# Fitting a nanobody to the active-site face of thioredoxin

How does a binder grip a surface that is oily in one spot and charged in the next? This site on a thioredoxin from the Terrabacteria group combines an exposed tryptophan and other nonpolar side chains with loop backbone, arginine and lysine. The binder must cover the nonpolar parts without leaving polar groups stranded away from water.

The target sequence: MLKAYEGQDFNEVIGQDRFVLVDFFATWCGPCKMLMPQLEALSEEQKDVPMVKVDIDNYRALAKETYGITSVPTLVLFKDGVEVGRQSGFAPKENVWKWIQSFK

The starting nanobody: QVQLVESGGRLVQTGGSLRLSCAASGDTSSIGNMGWFRQAPGKEREFVAAIDWSTDKTYYADSVAGRFTISRDNAKNTVALQMNSLKPEDTAIYYCAALLDRYFAIDWDYWGQGTQVTVSS

Predicted complex (target, then binder):
């Protein structure tokens, strides 16, 4: 399930499992809308990696100041609560999964 | 360089309607998106609506979906925001903005000066 971030303690969100994927997005972003069904599907296929989406217009300081997000969509992968990689732009779920697996 | 000028902000009653307009001038050939943001007193600026300049696809914040409509007039380089069923929480300064980069940078490139919309209860 791709869960929307709602303002909880973000350190608890990214530390909830060994790997957590975060999708920084905006509602005005066409490639973000294309990516969402890919991540919904991936999150149902691979339940060992929690997936969370963050609206950069609702959580601007978190996105821009804390994580240096400059464009959308940007996927950030956390391992044991620590960022290990990020990528921007649309990718199909198979490519996202291959990317995630490269950190295992 | 792009200049954006908003117009149409005024006082309206709850349930009323208002149409905002934004005229773009200068080097508009690089515009990828045009949109509207708003800022209420004491709050951060928030997204309202956007239109993709090449495809005419439209996007709306959840808070305004079904009530607001963004549209464009290609001949005039003008984007409009039709606001219906207005609520007091729609009270804000409304800013027109343009995004040149199709890379979807989170900081939009050009901004108007804003137009005040006040919705009375």
């Amino acid at each position: 399930m791709l869960k929307a971030y709602e303002g909880q303690d973000f350190n608890e969100v990214i530390g909830q499992d060994r790997f957590v994927l975060v999708d920084f997005f905006a509602t005005w972003c066409g490639p973000c809308k294309m990516l969402m069904p890919q991540l919904e599907a991936l999150s149902e296929e691979q339940k060992d990696v929690p997936m969370v989406k963050v609206d950069i217009d609702n959580y601007r300081a978190l996105a821009k100041e804390t994580y240096g997000i400059t464009s959308v969509p940007t996927l950030v992968l956390f391992k044991d609560g620590v960022e290990v990689g990020r990528q921007s732009g649309f990718a199909p779920k198979e490519n996202v999964w291959k990317w995630i697996q490269s950190f295992k | 360089q792009v200049q954006l000028v908003e117009s149409g902000g005024r006082l309206v009653q709850t349930g009323g309607s208002l149409r905002l307009s934004c005229a773009a001038s200068g080097d508009t050939s690089s515009i990828g998106n045009m949109g509207w943001f708003r800022q209420a007193p004491g709050k951060e600026r928030e997204f309202v609506a956007a239109i993709d300049w090449s495809t005419d696809k439209t996007y709306y914040a959840d808070s305004v979906a079904g009530r607001f409509t963004i549209s464009r007039d290609n001949a005039k380089n003008t984007v409009a925001l039709q606001m219906n069923s207005l609520k007091p929480e729609d009270t804000a300064i409304y800013y027109c903005a343009a995004l040149l980069d199709r890379y979807f940078a989170i900081d939009w490139d050009y901004w108007g000066q804003g137009t005040q919309v006040t919705v009375s209860s």

Residues are numbered sequentially along each chain, without an antibody numbering scheme. All structures and effects on binding here are computed, judged from predicted models of the interface rather than measured.

At the start, the nanobody's CDR3 loop meets target W28, the stretch from I69 to V72, and the helix bearing R60 and K64. Binder F47 in the framework and Y59 in CDR2 lie against target T27 and W28. Each variant is built on the best design so far, the current lead, and compared with it.

1. What happens with Y59W in CDR2 and F104L in CDR3? The pair is expected to hurt binding badly. In the lead, binder Y59 rests on target T27, W28 and K33, while binder F104 covers target W28, C29, P31 and V72. One replacement enlarges a ring and the other removes one. The variant has no reliable modelled pose, and either could be responsible.

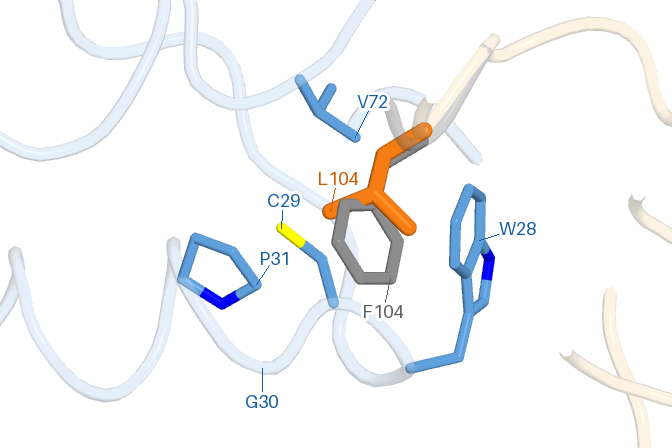
F104L beside target W28, C29, P31 and V72, with the old side chain in gray, the new one in orange and target residues in blue. Dashes in these pictures mark polar contacts in a single prediction; only those that persist from model to model count as bonds in the text.

2. How does Y59M fare alongside L99I in CDR3? This variant is also expected to hurt a great deal, and the model cannot place it with confidence. Methionine lacks tyrosine's flat face, while isoleucine moves the branch of a side chain that touches target W28. Both remain nonpolar, which suggests that oiliness alone is not enough.

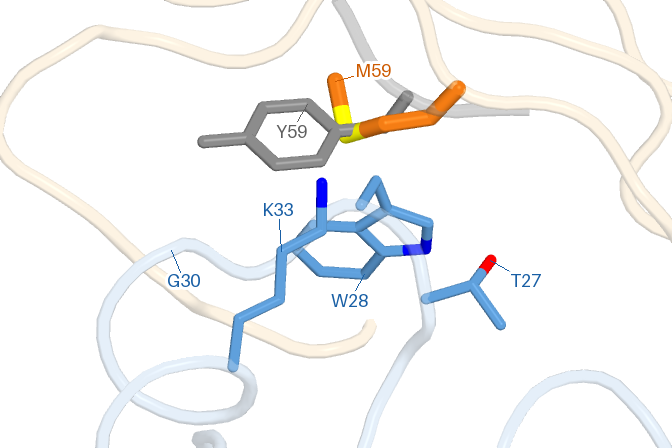
Y59M with target T27, W28, G30 and K33.

3. What about N33Q in CDR1 with Y103N in CDR3? These are expected to help, and the variant becomes the current lead. Binder N33 only grazes target W28, but glutamine, one carbon longer, hydrogen bonds to that residue's backbone. Binder 103 gives up its faint touch on target S71 and V72, and framework R45 now lies near the target's like-charged R60. The new hydrogen bond is a plausible source of the gain, though neither replacement is tested alone.

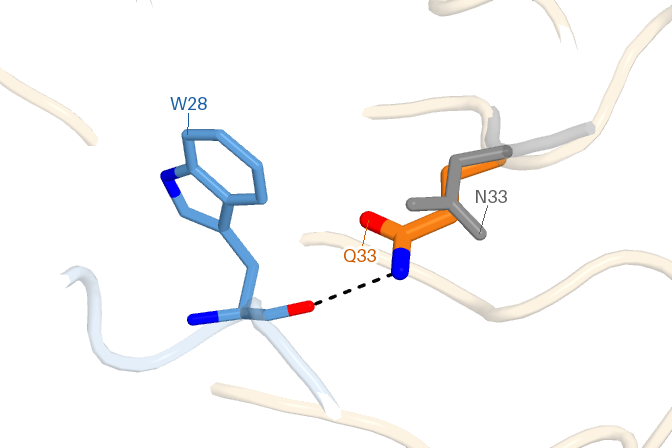
N33Q next to target W28.

4. What does I106R do in CDR3? It is expected to hurt severely. The lead's isoleucine nestles among target I56, K64, I69, T70 and S71, and its backbone hydrogen bonds to target R60 and T70. With arginine, no dependable pose emerges. A long, positive side chain probably suits neither this partly nonpolar niche nor its positive rim.

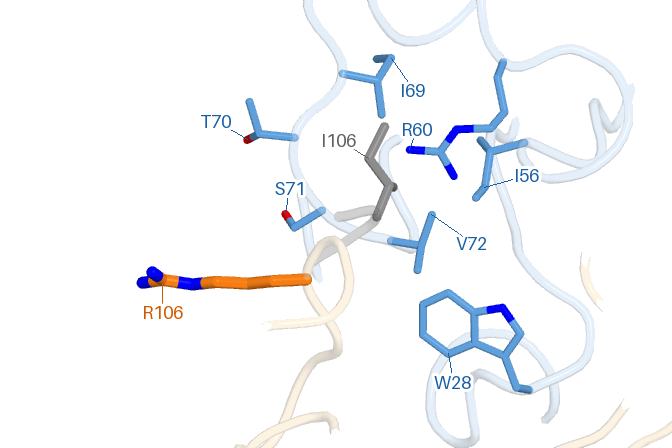
I106R, overlaid on the earlier design's pose, among target I56, R60, I69, T70 and S71.

5. How do Y59G and the CDR3 replacement D107F play out? Together they are expected to hurt heavily. Glycine removes the side chain lying on target T27, W28 and K33, and phenylalanine cannot make the salt bridges that binder D107 forms with target R60 and K64. The pose becomes uncertain, and the two losses cannot be separated.

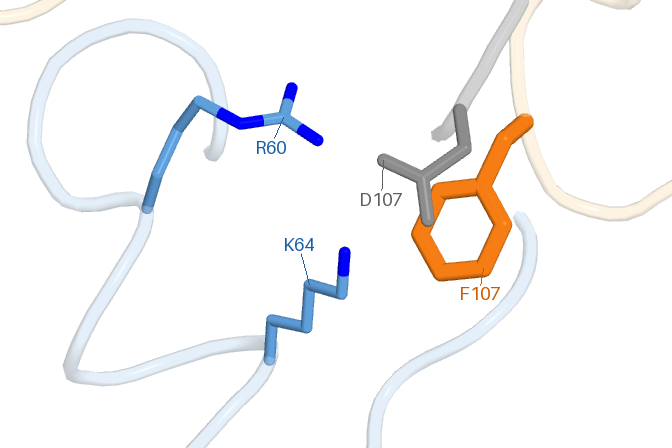
D107F, overlaid on the earlier design's pose, near target R60 and K64.

6. What comes of Q33L with L99V? A large setback: the pair is expected to hurt. Binder L33 lies against target W28 but cannot keep glutamine's hydrogen bond, and the shorter binder V99 loses steady contact with the target. Binder K57 also comes close to target K33, another positive charge, while binder R45 and target R60 part. The new nonpolar contact apparently does not make up for the rest.

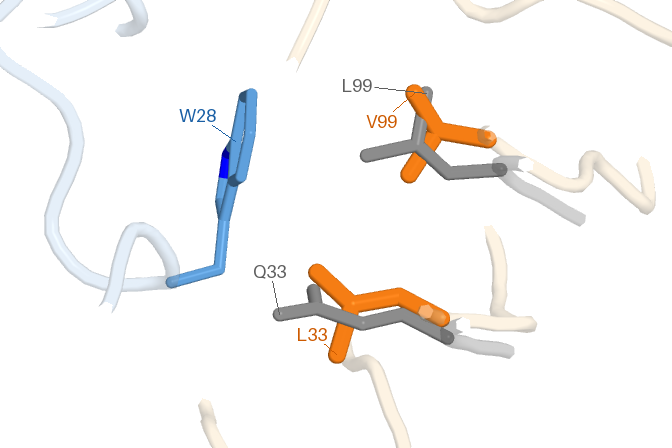
Q33L and L99V around target W28.

7. How does Y59L combine with L99I? The combination is expected to hurt sharply, and yields no trustworthy pose. Both original side chains touch target W28, so this variant reshapes two parts of its surroundings at once. Since L99I again travels with a change at binder 59, its own effect stays unknown.

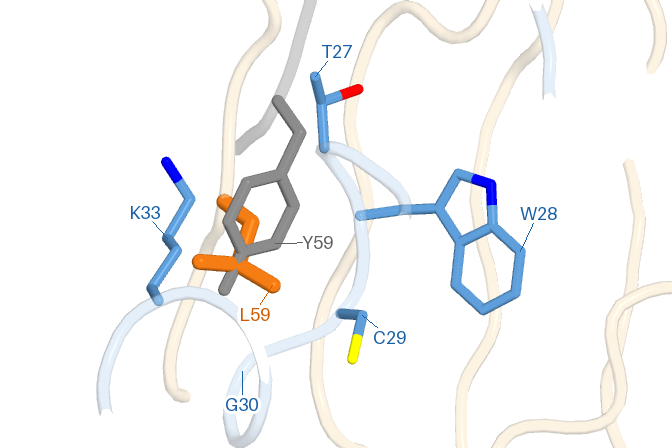
Y59L near target T27, W28 and K33.

8. What follows from F104R and D107E? They are expected to hurt considerably. Binder E107 keeps the salt bridges to target R60 and K64, and binder R45 moves away from target R60. Binder R104 retains the backbone hydrogen bond to target V72 but loses the ring's packing on W28, C29, P31 and V72. That loss is the likelier cause, although the longer acid may have its own cost.

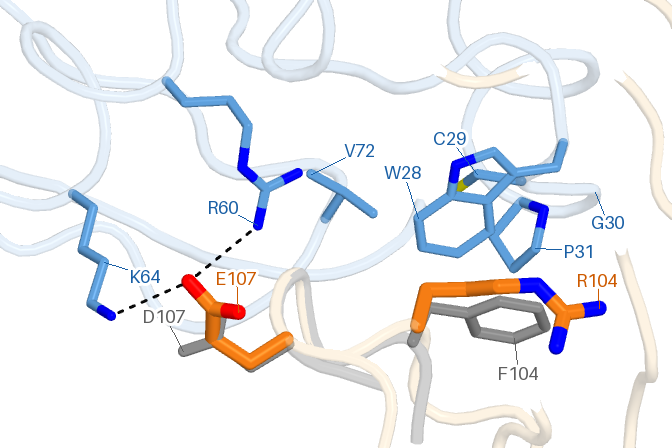
F104R and D107E with target W28, P31, R60, K64 and V72.

9. What is the effect of G32F in CDR1 with F104Y? The pair is expected to help, and both replacements enter the current lead. Tyrosine keeps phenylalanine's packing on target W28, C29, P31 and V72, along with the backbone hydrogen bond to V72. Binder 32 has no stable contact with the target before or after. The contacts therefore don't explain the gain, but they show that this spot accommodates a ring bearing a hydroxyl.

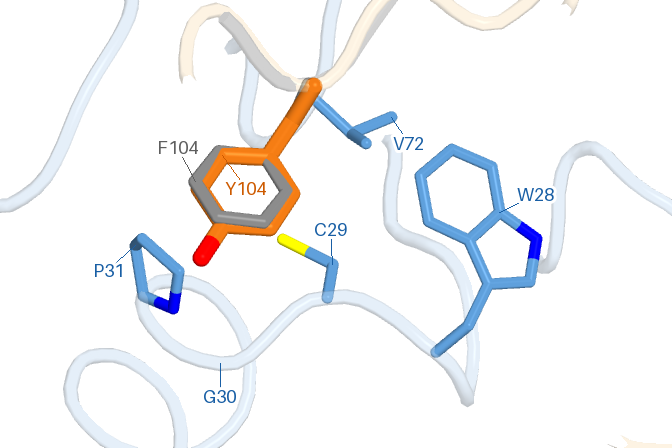
F104Y against target W28, C29, P31 and V72.

10. What does Y59L do by itself? It is expected to hurt, and by a wide margin. Leucine still meets target W28 and K33 but no longer packs against T27. Here the cost belongs to binder 59 alone, and it suggests that tyrosine's length and flat ring span this patch in a way leucine cannot.

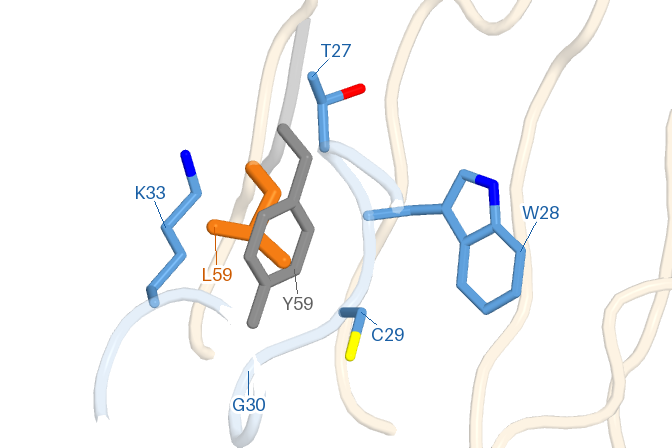
Y59L beside target T27, W28, G30 and K33.

11. How do A50F in CDR2 and A105L in CDR3 fare? They are expected to hurt greatly, leaving the pose unresolved. In the lead both alanines brush target W28, and binder A105 also skims target T70 and S71. A light contact need not mean spare room, and one or both larger side chains may crowd the interface.

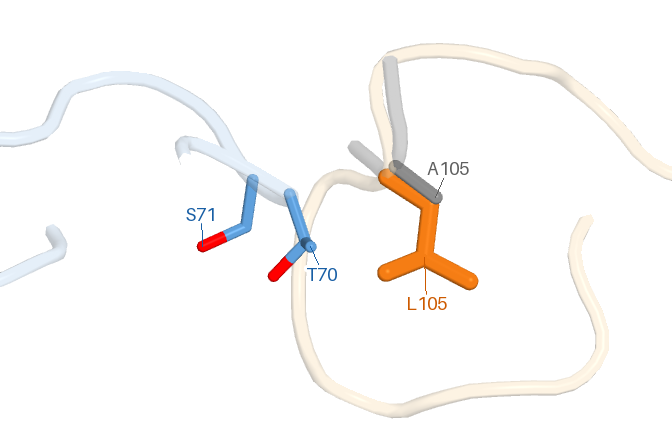
A105L next to target T70 and S71.

12. And A50L with N103L? This pair too is expected to hurt substantially, with no convincing pose. Binder 50 again gains bulk beside target W28, while binder 103, which in this lead just grazes target S71 and V72, turns nonpolar. Crowding at 50 would fit both variants tried there, but neither isolates it.

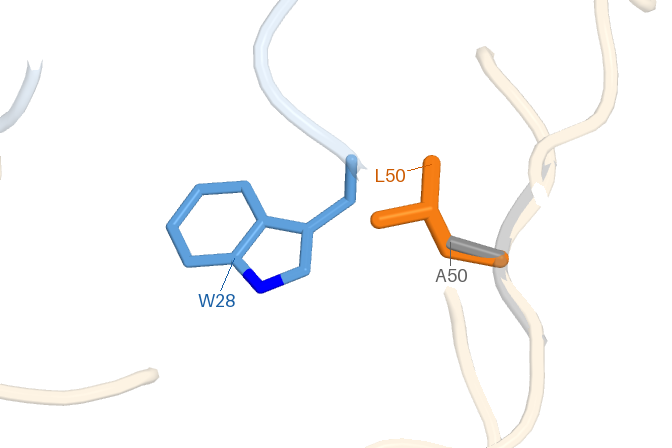
A50L, overlaid on the earlier design's pose, beside target W28.

13. What about I106W? Tryptophan is expected to hurt badly, and the model finds no settled arrangement. It is largely nonpolar, but far wider than the isoleucine tucked between target I56 and I69. Its bulk may push the loop away and disrupt the backbone hydrogen bonds to target R60 and T70.

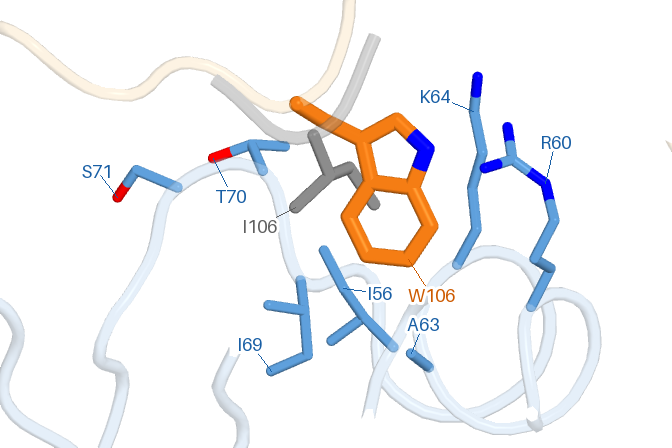
I106W among target I56, R60, K64, I69 and T70.

14. Where does I106Y land? It is likewise expected to hurt severely, and its pose is just as unclear. Arginine, tryptophan and tyrosine differ in chemistry, yet all are larger than isoleucine. The simplest reading is that the niche by target I56 and I69 wants a close fit to a compact nonpolar side chain.

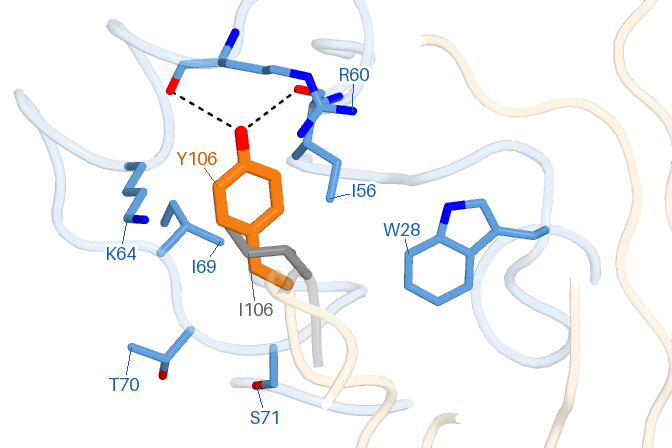
I106Y with target I56, R60, K64, I69 and T70.

15. What happens with D107W and W108V in CDR3? They are expected to hurt a great deal. The first removes the negative charge facing target R60 and K64, and the second shrinks a broad ring lying on target W28. Either could matter, and without a credible pose the blame cannot be divided.

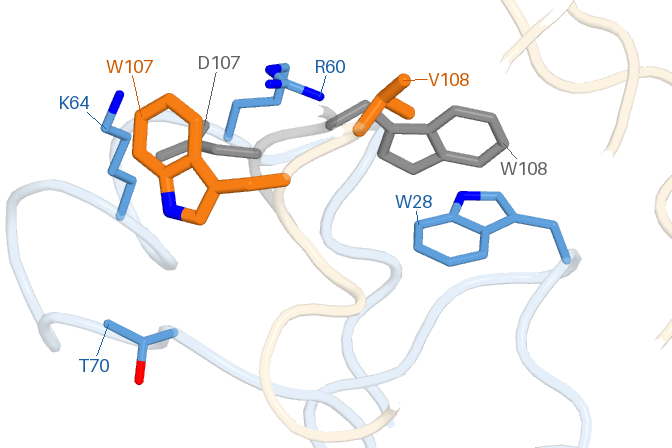
D107W and W108V near target W28, R60, K64 and T70.

16. How does Y59I perform? On its own it is expected to hurt heavily. Isoleucine keeps contact with target W28 but loses both T27 and K33. As with leucine, a shorter, branched side chain seems unable to cover what tyrosine does.

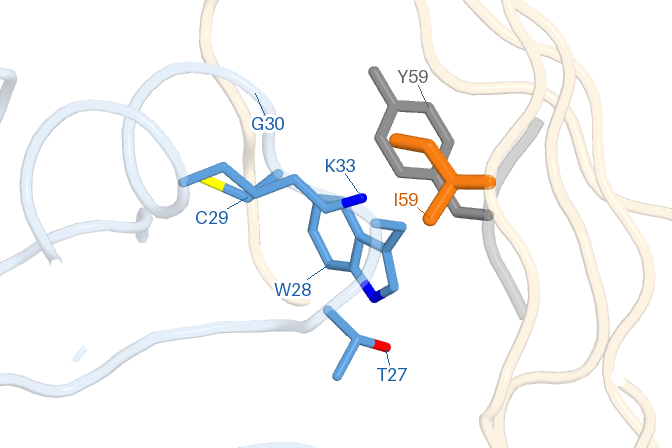
Y59I beside target T27, W28 and K33.

17. What does A105S bring? It is expected to help, giving a new current lead. Serine brushes target W28, T70 and S71 just as alanine does, so the contacts offer no explanation. A small polar side chain may suit these polar neighbors or the shape of the loop, but the gain clearly belongs to this replacement.

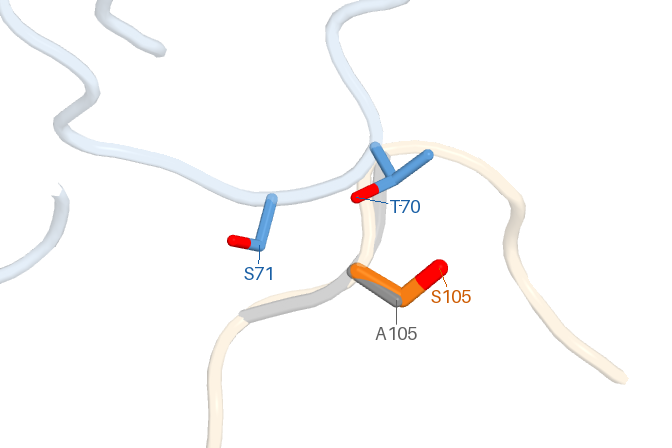
A105S next to target T70 and S71.

18. What results from Y104I with I106T? The pair is expected to hurt sharply, and no secure pose remains. Binder 104 loses the ring that covers target W28, C29, P31 and V72, while binder 106 becomes smaller and more polar beside target I56 and I69. Either change could loosen CDR3's hold.

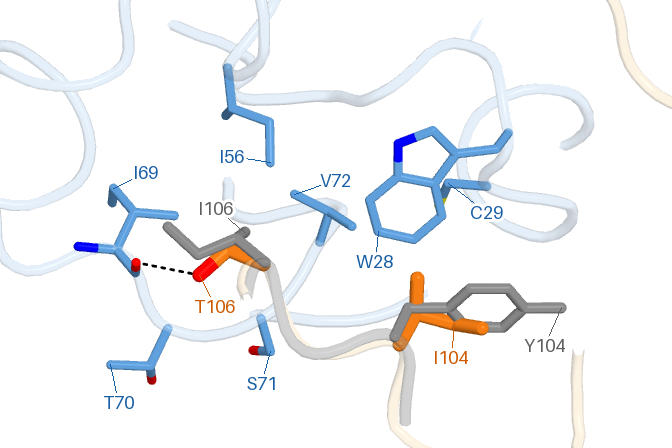
Y104I and I106T among target W28, C29, I56, I69 and V72.

The best design overall is variant 17, carrying G32F, N33Q, Y103N, F104Y and A105S. Its interface is modelled with confidence, and it is predicted to bind far better than the starting nanobody.

Its sequence: QVQLVESGGRLVQTGGSLRLSCAASGDTSSIFQMGWFRQAPGKEREFVAAIDWSTDKTYYADSVAGRFTISRDNAKNTVALQMNSLKPEDTAIYYCAALLDRNYSIDWDYWGQGTQVTVSS

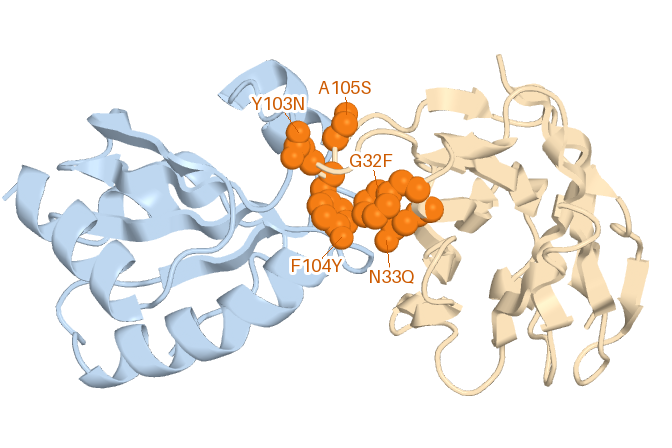
The whole final complex, with the target in pale blue, the binder in pale orange and the side chains that differ from the start as orange spheres.

So what does this target want? The predictions favor surrounding target W28 with binder F47, Y59, L99, W108 and an aromatic ring at 104, either phenylalanine or tyrosine, with binder Q33 hydrogen bonding to its backbone. Beside that, they favor a compact nonpolar isoleucine at binder 106, backbone hydrogen bonds from binder 104 and 106 to target V72 and T70, and aspartate at binder 107 facing target R60 and K64. Small side chains suit binder 50 and 105, with serine preferred at 105.

The clearest things to avoid are bulk or positive charge at binder 106 and swapping Y59 for a branched aliphatic residue. Losing the ring at 104, altering 99, 107 or 108, and enlarging 50 or putting leucine at 105 also look unfavorable in the predictions, though that evidence comes only from paired replacements.